# Supplementary note: substitutions in an antibody Fv against a bacterial DUF86 domain-containing protein

Target, a DUF86 domain-containing protein from Bacteria (possibly one domain of it): MSSKDQLVLKKIQQHIESILRYCQGVRNFQQFQSDSMLVEATVFNLMQIGELAKVSLSDEAKAQLTAIPWPQLYGMRNRIVHGYAGVNMNIVWDTIQMDLPKLLEELQSIQSEN

Starting binder, an antibody Fv with heavy and light variable domains: VH: EVQLVESGGGLVQPGGSLRLSCAASEFTFSSYAMSWVRQAPGKGLEWVSVITARGIINYADSVKGRFTISRDNSKNTLYLQMNSLRAEDTGVYYCARVSFRSFDYWGQGTLVTVSS VL: DIQMTQSPSSLSASVGDRVTITCQASQDIYDNLNWYQQKPGKAPKLLIFDATSLQTGVPSRFSASGSGTDFTFTISSLQPEDIATYYCHQLSASGATFGQGTRLEIK

Computed backbone of the complex, before any changes:
């Protein structure tokens, strides 16, 4: 895995860490969606994760990292962009609560092995 | 591979209580949202409850106020405390792991029978 | 609440047949739709996630399509081991909803 790919993976990890930090103490969807600054910051970080995964990370790196569901990460960006006006913010909230912690664990595991 | 093993099912009278456990292994349990899904005899799947890695909890309306989901990350165990049980709560209870809005691994289930 | 309606409720087909099951959501759920197989006496197994993506290890005769409110699950050439009940499913912040299931039998 190239040093450029390792840098991209670190940036993805940093975006996830930011989202989880911003949402610390947010207890439910109603609280999340009512905080427009939090929502906007979260959406920005999710879009950056999707863009880095799709455009900046090499296909070779993705082929080696089979524990990470790359198609779901690409779809996240498209769902956010496509549906800002009509998107169900529940998808954003669900991603934070159900998916980001495990993705962070997978990325941290890769960094400690390399 | 991921393993989920449910236990604690049994026969109980209406109004009684049971506590279900799901022992998890072969993955970092603390990083995953976990869910209970049930199935009445001869019927379809019905979602019961979810607890996220961050401790956010949601319930199906049919069990709110009667069931409590919890987790002990130090024991890699998911729990479901079921109180005020009703006949319609009868079924097989599955433990499931959440991955990107899907249930990617399931236990084999434990049978709960609520009968007079 | 999001309701998931499957069609048909049951279906009988011969080995080698193409089988199609549909699922309709009561509101736009984008690609947030999964398909599960449950063989008699067994736990459900994830086959398809994000409307169209095959889970690792799932045979290529299984496929799915759709987005929004209308979704289709297809077995291109039915095999004897495909006897099962099939469920569509979505998960949201307020909970999860399964379709009522489609019981598939071999003639």
């Amino acid at each position: 895995m190239s040093s450029k790919d390792q840098l991209v993976l670190k940036k993805i990890q940093q975006h996830i860490e930011s989202i989880l930090r911003y949402c610390q103490g947010v207890r439910n969807f109603q609280q999340f969606q009512s905080d427009s600054m939090l929502v906007e910051a979260t959406v920005f970080n999710l879009m950056q994760i999707g863009e880095l995964a799709k455009v900046s990370l090499s296909d070779e790196a993705k082929a080696q990292l089979t524990a990470i569901p790359w198609p779901q990460l690409y779809g996240m960006r498209n769902r956010i962009v496509h549906g800002y006006a009509g998107v169900n913010m529940n998808i954003v909230w669900d991603t934070i609560q159900m998916d980001l912690p495990k993705l962070l664990e997978e990325l941290q595991s890769i960094q400690s092995e390399n | 591979e991921v393993q989920l093993v449910e236990s604690g099912g049994g026969l109980v009278q209406p109004g009684g209580s049971l506590r279900l456990s799901c022992a998890a292994s072969e993955f970092t349990f603390s990083s995953y949202a976990m869910s209970w899904v049930r199935q009445a005899p001869g019927k379809g799947l019905e979602w019961v409850s979810v607890i996220t890695a961050r401790g956010i909890i949601n319930y199906a309306d049919s069990v709110k106020g009667r069931f409590t989901i919890s987790r002990d990350n130090s024991k890699n165990t998911l729990y479901l405390q079921m109180n005020s049980l009703r006949a319609e709560d009868t079924g097989v209870y599955y433990c499931a792991r959440v991955s990107f809005r899907s249930f990617d691994y399931w236990g084999q289930g434990t049978l709960v029978t609520v009968s007079s | 609440d999001i309701q998931m309606t499957q069609s048909p409720s049951s279906l009988s087909a011969s080995v080698g047949d193409r089988v199609t099951i549909t699922c309709q959501a009561s509101q736009d759920i984008y690609d947030n739709l999964n398909w599960y197989q449950q063989k008699p006496g067994k736990a459900p197994k994830l086959l398809i996630f994000d409307a169209t993506s095959l889970q690792t290890g799932v045979p290529s005769r299984f496929s799915a399509s759709g987005s929004g409110t209308d979704f289709t699950f297809t077995i291109s050439s039915l095999q004897p081991e495909d006897i099962a009940t099939y469920y569509c499913h979505q998960l949201s912040a307020s909970g999860a909803t399964f379709g009522q299931g489609t019981r598939l039998e071999i003639k």

Structures and outcomes alike were computed; none was measured by experiment. Binder residues carry the prefix H: (heavy chain) or L: (light chain), and residues without a prefix belong to the target. Numbering is sequential along each chain, not an antibody scheme.

## The site

The modelled site lay mostly on helices, with Pro69 and Asn88 in loops. It mixed acidic residues (Asp94, Asp99, Glu105), basic ones (Arg79, Lys102) and less polar surface (Leu20, Ile91, Met98, Pro101). In the starting model, H:Phe100 in CDR-H3 packed against Pro69, Gln72, Leu73, Asp99 and Lys102. H:Arg54 in CDR-H2 reached Leu20, Gln97 and Pro101, and L:Asp31 in CDR-L1 formed a salt bridge with Arg79. H:Arg101 sat close to Arg79, a like charge. This binder was the first current lead.

## H:S99N with L:L91Y

Entry note: the H:S99N, L:L91Y mutant was predicted to bind the target far less tightly than the current lead, which was kept. H:Ser99 in CDR-H3 had made only slight contact with Gln72, Asp99 and Lys102, and L:Leu91 in CDR-L3 only slight contact with Asp94 and Met98. Neither new side chain could be placed reliably. Both were bulkier than the originals and may not have fitted, but the pair left their effects unseparated.

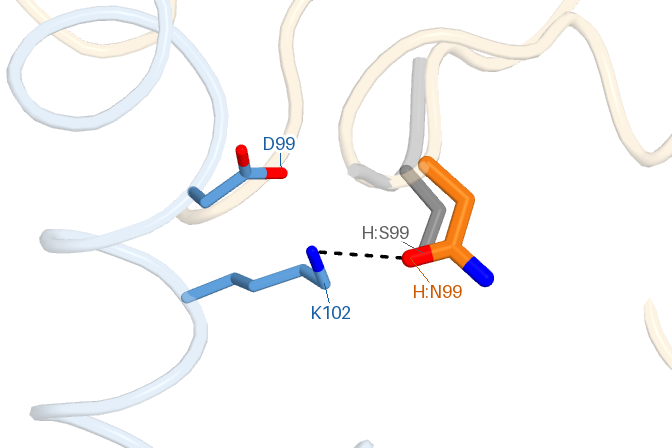
Close-up of H:S99N near Asp99 and Lys102, with the old side chain in gray, the new one in orange and the target's residues in blue. In every panel, a dashed line is a polar contact in that particular model; some don't hold up in repeat predictions, and the text doesn't count them.

## L:N32Y with L:D50H

With L:N32Y and L:D50H made, recognition of the target was predicted to improve, and both mutations were carried forward. In CDR-L1, L:Asn32 had no steady contact, whereas L:Tyr32 packed on Arg79 and Ile91. In CDR-L2, L:Asp50 had brushed Gln72, whereas L:His50 packed on it and hydrogen-bonded to it. H:Arg101 also gained a salt bridge with Asp94, while H:Ser31 lost its contacts with Lys102. The added aromatic surface probably helped, though the two mutations were not tested apart.

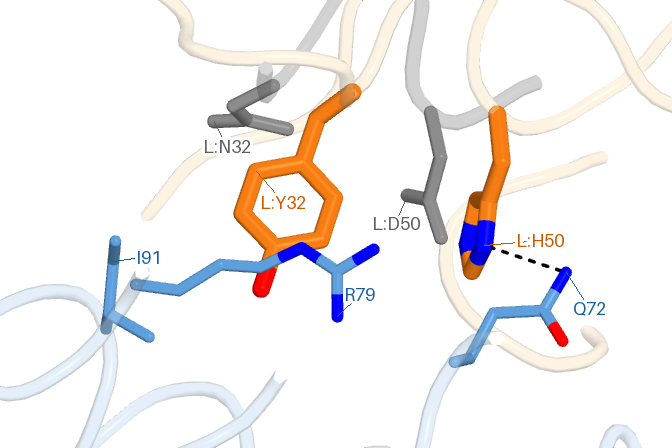
Close-up of L:D50H and L:N32Y with Gln72, Arg79 and Ile91.

## H:T52R with H:F100P

Record: substitution set H:T52R, H:F100P; standing against the current lead: predicted to underperform it by a wide margin. The lead was unchanged. H:Thr52 in CDR-H2 had packed on Gln97, and H:Phe100 in CDR-H3 on Pro69, Asp99 and Lys102. The model gave no dependable position for either replacement. Proline has no aromatic ring to replace the one removed, which may have contributed, but the arginine could equally have done harm.

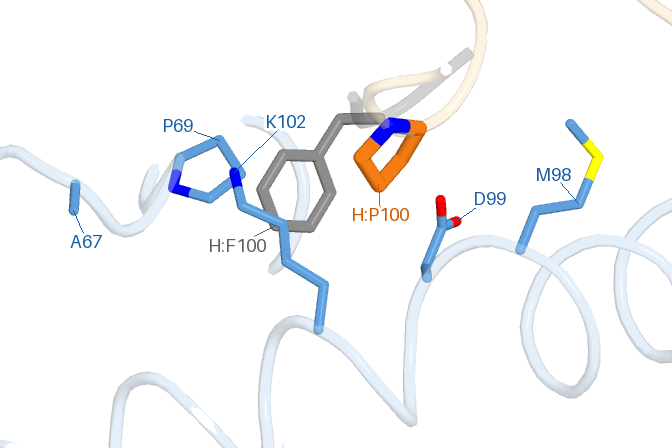
Close-up of H:F100P, the mutant laid onto the earlier design's pose, with Pro69, Met98, Asp99 and Lys102.

## H:F100Y

Following H:F100Y, the complex with the target was predicted to be more stable, and the mutation was carried forward. H:Tyr100 in CDR-H3 kept the packing of H:Phe100 on Pro69, Asp99 and Lys102, then added packing on Leu103 and a hydrogen bond to Glu106. Nearby, H:Ser99 came to pack on Lys102. As the only change, this mutation can take the credit: the likely reason is that tyrosine kept the aromatic ring and brought a hydroxyl to a polar neighbour.

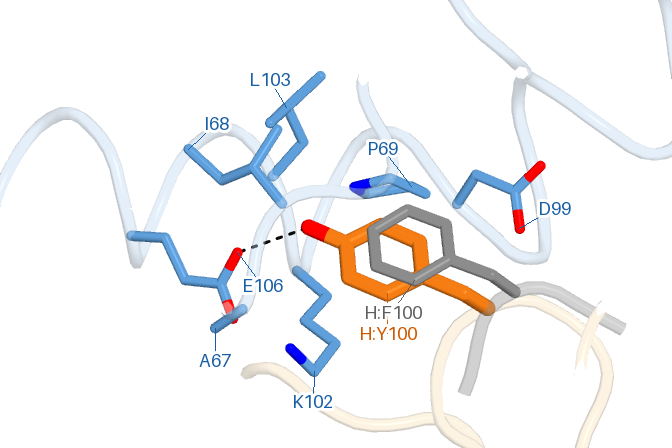
Close-up of H:F100Y with Pro69, Asp99, Lys102, Leu103 and Glu106.

## H:Y100H

Introducing H:Y100H into the binder was predicted to lower its affinity for the target, so H:Tyr100 was retained. Of the tyrosine's contacts, only the packing on Pro69 survived in H:His100. Those with Asp99, Lys102 and Leu103 went, as did the hydrogen bond to Glu106. Histidine's smaller side chain probably could not cover the same ground.

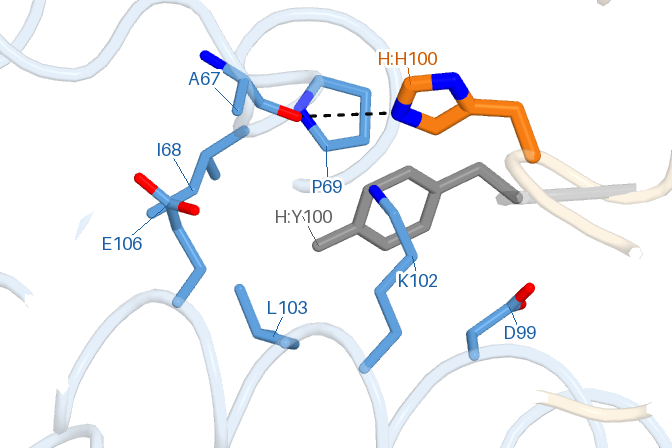
Close-up of H:Y100H with Pro69, Asp99, Lys102, Leu103 and Glu106.

## H:R101E with L:S92T

Entry note: the H:R101E, L:S92T mutant was predicted to bind the target much less tightly than the current lead, which stood. H:Arg101 in CDR-H3 had formed salt bridges with Asp94 and Asp99, hydrogen-bonded to Thr95 and packed on Met98. L:Ser92 in CDR-L3 had only grazed Asp94. Neither replacement settled into a trustworthy position. Glutamate would put a negative charge where two aspartates had been paired with a positive one, a plausible cause, although L:S92T was not ruled out.

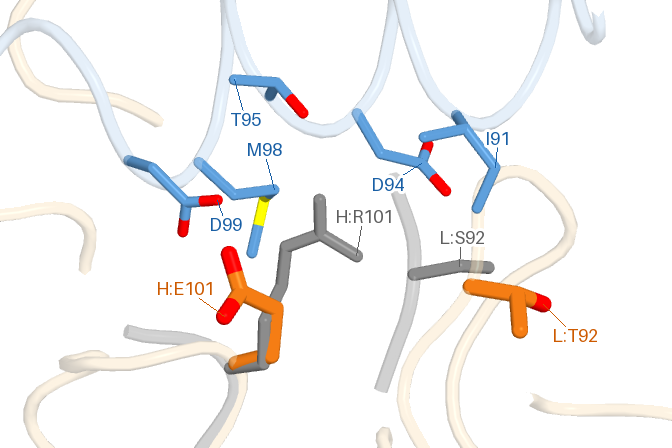
Close-up of H:R101E and L:S92T, the mutant laid onto the earlier design's pose, with Asp94, Thr95, Met98 and Asp99.

## H:A33S with H:R101N

With H:A33S and H:R101N made, recognition of the target was predicted to deteriorate severely, and neither was kept. H:Ala33 in CDR-H1 had touched Met98 lightly, while H:Arg101 had held its salt bridges with Asp94 and Asp99. The positions of both new residues were too uncertain to read contacts from. Asparagine is neutral and cannot form those salt bridges, which probably mattered, but the serine's share is unknown.

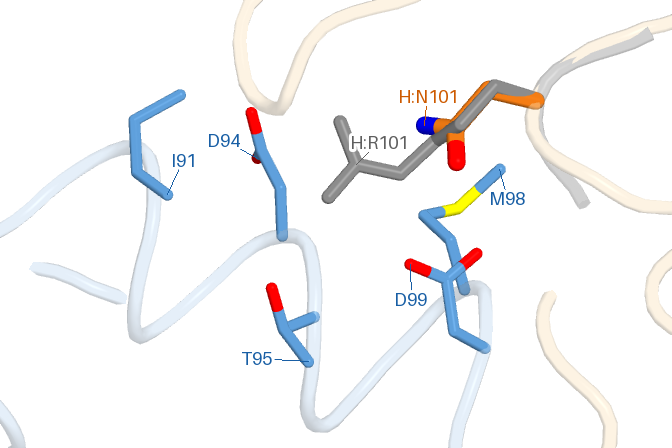
Close-up of H:R101N, the mutant laid onto the earlier design's pose, with Asp94, Thr95, Met98 and Asp99.

## H:I56V with L:Y32D

Record: substitution set H:I56V, L:Y32D; standing against the current lead: predicted to underperform it. The lead stayed in place. H:Ile56 in CDR-H2 had packed on Arg27, Trp93 and Gln97, and the shorter valine lost Arg27. L:Tyr32 had packed on Gln72, Arg79 and Ile91, whereas L:Asp32 offered a salt bridge with Arg79 alone. The new charge pair apparently did not repay the lost packing, though the share of each mutation is unresolved.

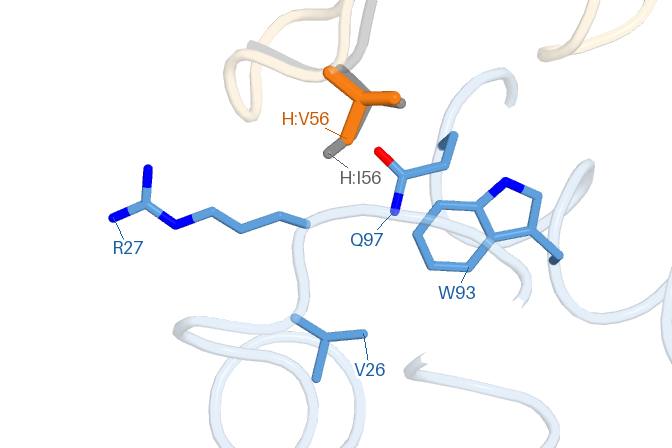
Close-up of H:I56V with Val26, Arg27, Trp93 and Gln97.

## H:S31R with H:R101K

Following H:S31R and H:R101K, the complex with the target was predicted to be less stable, and the current lead was retained. H:Ser31 in CDR-H1 had packed on Glu105 and hydrogen-bonded to it; H:Arg31 kept only the packing. H:Lys101 preserved the salt bridge with Asp99 and the hydrogen bond to Thr95, and its backbone hydrogen-bonded to Asp99. It lost the salt bridge with Asp94 and the packing on Met98. Lysine seems to have met only part of arginine's role, with H:S31R a possible contributor.

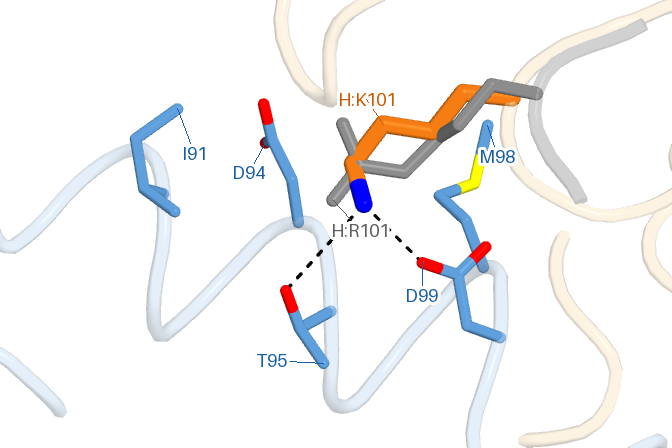
Close-up of H:R101K with Asp94, Thr95, Met98 and Asp99.

## H:R54Q with H:F103Y

Introducing H:R54Q and H:F103Y into the binder was predicted to raise its affinity for the target, and both were carried forward. H:Arg54 in CDR-H2 had packed on Leu20 and Pro101 and hydrogen-bonded to the backbone of Leu20; H:Gln54 packed on Gln97 instead. Residue H:103 in CDR-H3 had no steady target contact before or after. H:Thr52 gained a hydrogen bond to Gln97, yet H:Arg101 lost its salt bridge with Asp94. The contacts do not clearly account for the gain.

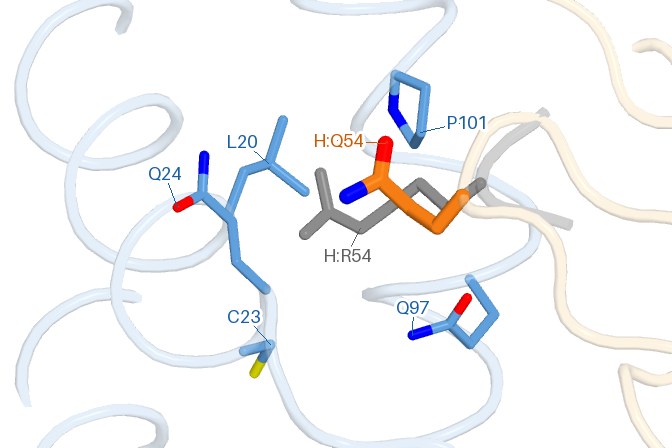
Close-up of H:R54Q with Leu20, Cys23, Gln24, Gln97 and Pro101.

## H:Y32W with H:Q54M

Entry note: the H:Y32W, H:Q54M mutant was predicted to bind the target less tightly than the current lead, which was kept. In CDR-H1, H:Trp32 packed on Lys102 just as H:Tyr32 had. In CDR-H2, H:Met54 packed on Leu20, Gln97 and Pro101, where H:Gln54 had met only Gln97. H:Arg101 regained its salt bridge with Asp94, but H:Ser99 lost its packing on Lys102 and its hydrogen bond to it. That loss may have counted; the local contacts alone do not explain the decline.

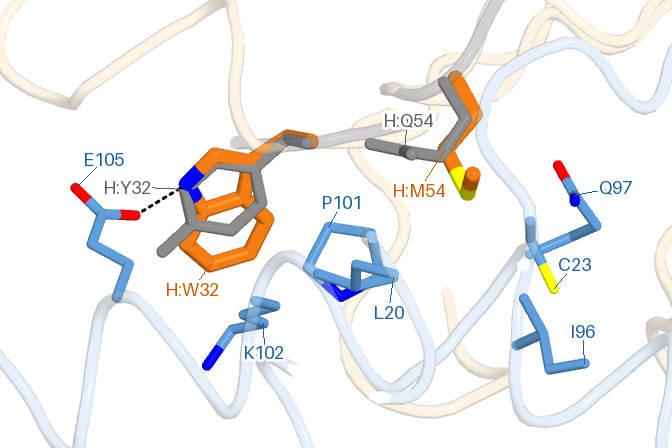
Close-up of H:Q54M and H:Y32W with Leu20, Gln97, Pro101, Lys102 and Glu105.

## H:S31L with H:Y100F

With H:S31L and H:Y100F made, recognition of the target was predicted to deteriorate greatly, and the lead did not change. H:Leu31 still packed on Glu105, as H:Ser31 had. H:Phe100 kept Pro69, Lys102 and Leu103 but lost the packing on Asp99 and Glu106 and the hydrogen bond to Glu106. H:Ile56 also lost its packing on Gln97. Removing the tyrosine hydroxyl probably contributed, though H:S31L was present too.

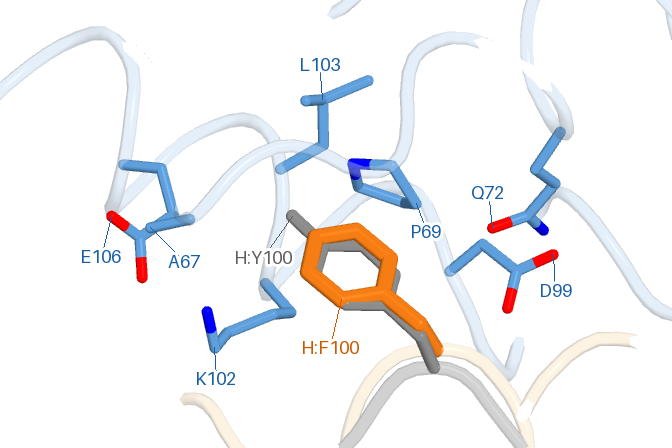
Close-up of H:Y100F with Pro69, Asp99, Lys102, Leu103 and Glu106.

## H:Y32S with L:S92G

Record: substitution set H:Y32S, L:S92G; standing against the current lead: predicted to outperform it. Both mutations were carried forward. H:Tyr32 in CDR-H1 had packed on Lys102, while H:Ser32 made no steady contact. L:Gly92 in CDR-L3 grazed Asp94 and Met98 as L:Ser92 had. The gains appeared elsewhere: H:Tyr100 hydrogen-bonded to the backbone of Leu103, H:Arg101 recovered its salt bridge with Asp94, and L:Tyr32 packed on Ile91. These may explain the improvement, but nothing at the mutated positions does.

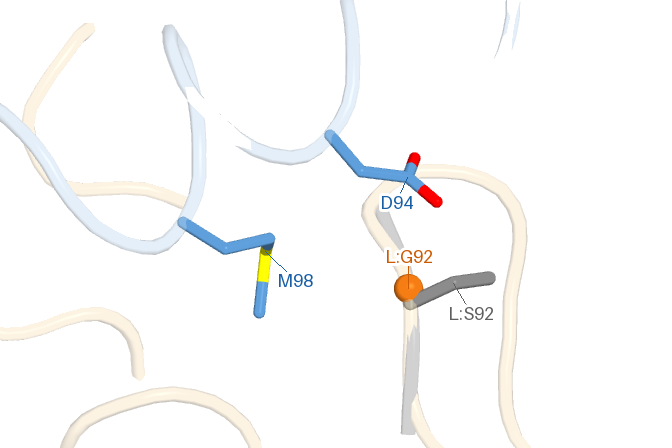
Close-up of L:S92G with Asp94 and Met98.

## H:Q54R with L:S53N

Following H:Q54R and L:S53N, the complex with the target was predicted to be about equally stable, and the current lead was left as it was. H:Gln54 had packed on Pro101. H:Arg54 kept that contact, added packing on Leu20 and hydrogen-bonded to its backbone. Residue L:53 in CDR-L2 had no steady contact in either form. The contacts do not show why the arginine's extra reach brought no predicted benefit.

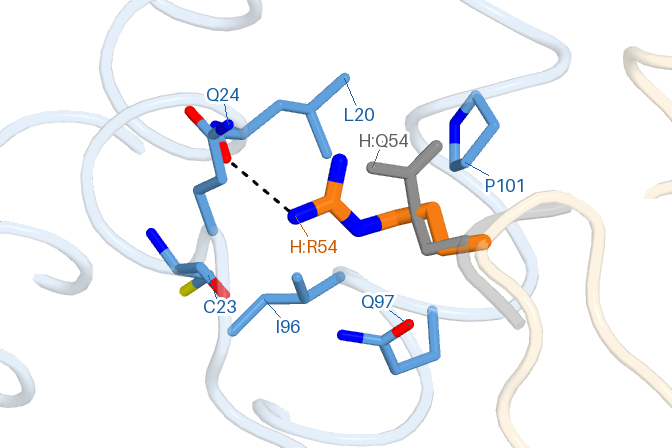
Close-up of H:Q54R with Leu20, Cys23, Gln24, Gln97 and Pro101.

## H:R101L

Introducing H:R101L into the binder was predicted to lower its affinity for the target drastically, so H:Arg101 was retained. The arginine's salt bridges with Asp94 and Asp99, its hydrogen bond to Thr95 and its packing on Met98 all vanished, and H:Leu101 found no steady contact. The modelled pose shifted, and H:Tyr100 lost its contacts with Lys102 and Leu103. Leucine has no charge to offer the two aspartates, the likeliest reason for this single mutation's effect.

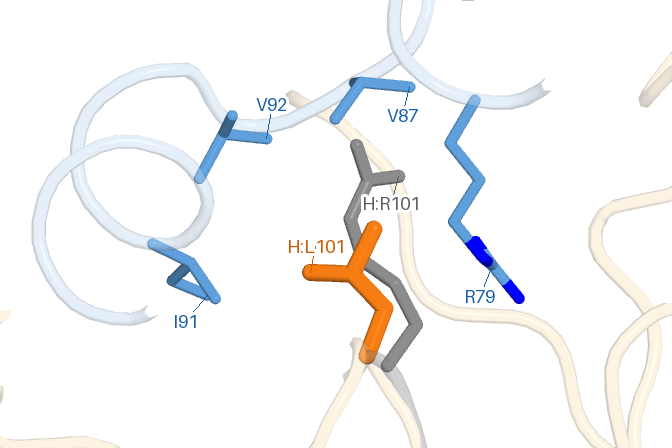
Close-up of H:R101L, the old binder laid onto the new pose, with Arg79, Val87, Ile91 and Val92.

## H:R101Y

Entry note: the H:R101Y mutant was predicted to bind the target far less tightly than the current lead, which stood. H:Tyr101 was well occupied: it packed on Asp94 and Asp99 and hydrogen-bonded to Thr95 and to the backbone of Ile91 and Thr95. It could not form the two salt bridges, however, and the packing on Met98 was lost. H:Tyr100 also lost Leu103. Hydrogen bonds from a neutral side chain seemingly did not replace the positive charge.

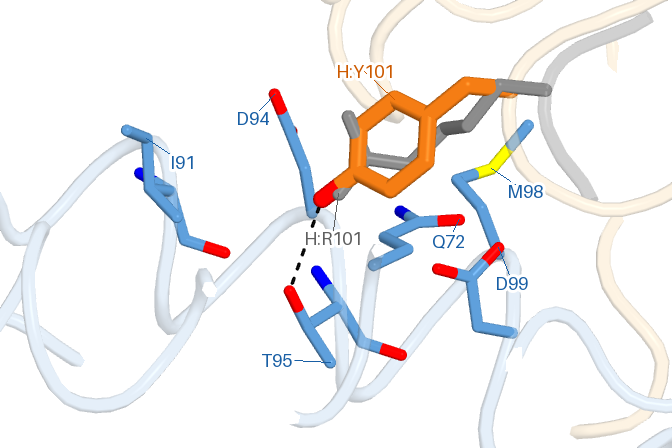
Close-up of H:R101Y with Ile91, Asp94, Thr95, Met98 and Asp99.

## H:A33R with H:I56F

With H:A33R and H:I56F made, recognition of the target was predicted to deteriorate markedly, and neither was kept. H:Arg33 still packed on Met98 and hydrogen-bonded to the backbone of Gln97. H:Ile56 had packed on Arg27, Trp93 and Gln97, but H:Phe56 held no steady contact. H:Thr28 also lost its packing on Glu105 and its hydrogen bond to it. Both replacements were larger and may have crowded the site; their effects were not separated.

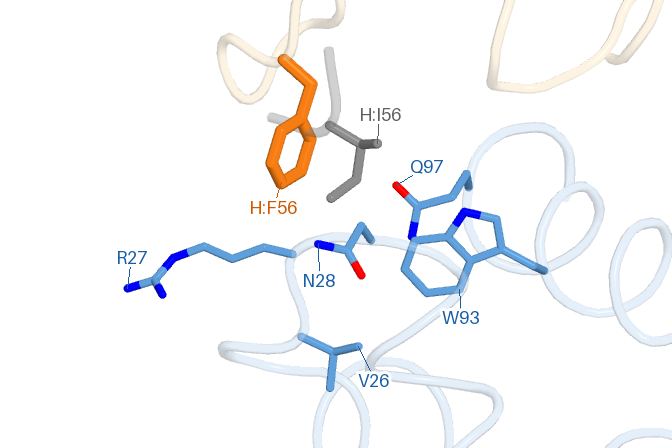
Close-up of H:I56F with Val26, Arg27, Asn28, Trp93 and Gln97.

## The resulting design

The best design overall was the lead that emerged from H:Y32S with L:S92G. It also carried L:N32Y, L:D50H, H:F100Y, H:R54Q and H:F103Y, and was predicted to bind far more tightly than the starting binder.

Best design: VH: EVQLVESGGGLVQPGGSLRLSCAASEFTFSSSAMSWVRQAPGKGLEWVSVITAQGIINYADSVKGRFTISRDNSKNTLYLQMNSLRAEDTGVYYCARVSYRSYDYWGQGTLVTVSS VL: DIQMTQSPSSLSASVGDRVTITCQASQDIYDYLNWYQQKPGKAPKLLIFHATSLQTGVPSRFSASGSGTDFTFTISSLQPEDIATYYCHQLGASGATFGQGTRLEIK

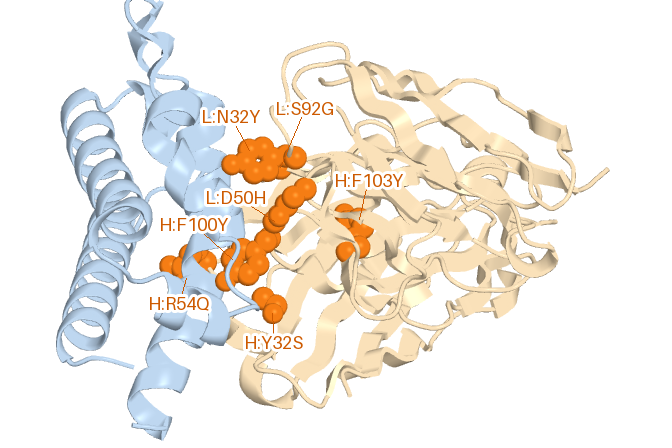
The whole final complex, with the target in pale blue, the binder in pale orange and the side chains that differ from the start as orange spheres.

## What this target wants from a binder

The predictions favor arginine at H:101, where it pairs with Asp94 and Asp99. Leucine and tyrosine, each tested alone, were predicted to be much worse. Glutamate, asparagine and lysine also fell short, but always with a second mutation present; the lysine pair lost less than the others.

At H:100 they favor tyrosine, an aromatic ring with a hydroxyl, set among Pro69, Lys102, Leu103 and Glu106. Phenylalanine and histidine were each weaker in single-mutation comparisons.

Support is less certain where mutations came in pairs. The predictions favor isoleucine at H:56 against Arg27, Trp93 and Gln97, tyrosine at L:32 against Arg79 and Ile91, and histidine at L:50 beside Gln72. They also favor keeping H:Ser31, H:Ala33, H:Ser99 and L:Leu91, since every pair that altered one of them was predicted to do worse.

H:54 looks more permissive, with glutamine and arginine faring about alike in the later comparison. The serine at H:32 shows that giving up a contact need not cost predicted affinity. What the predictions advise against is removing the positive charge at H:101, trimming the aromatic contact at H:100, or assuming that more contacts at one position mean a better binder.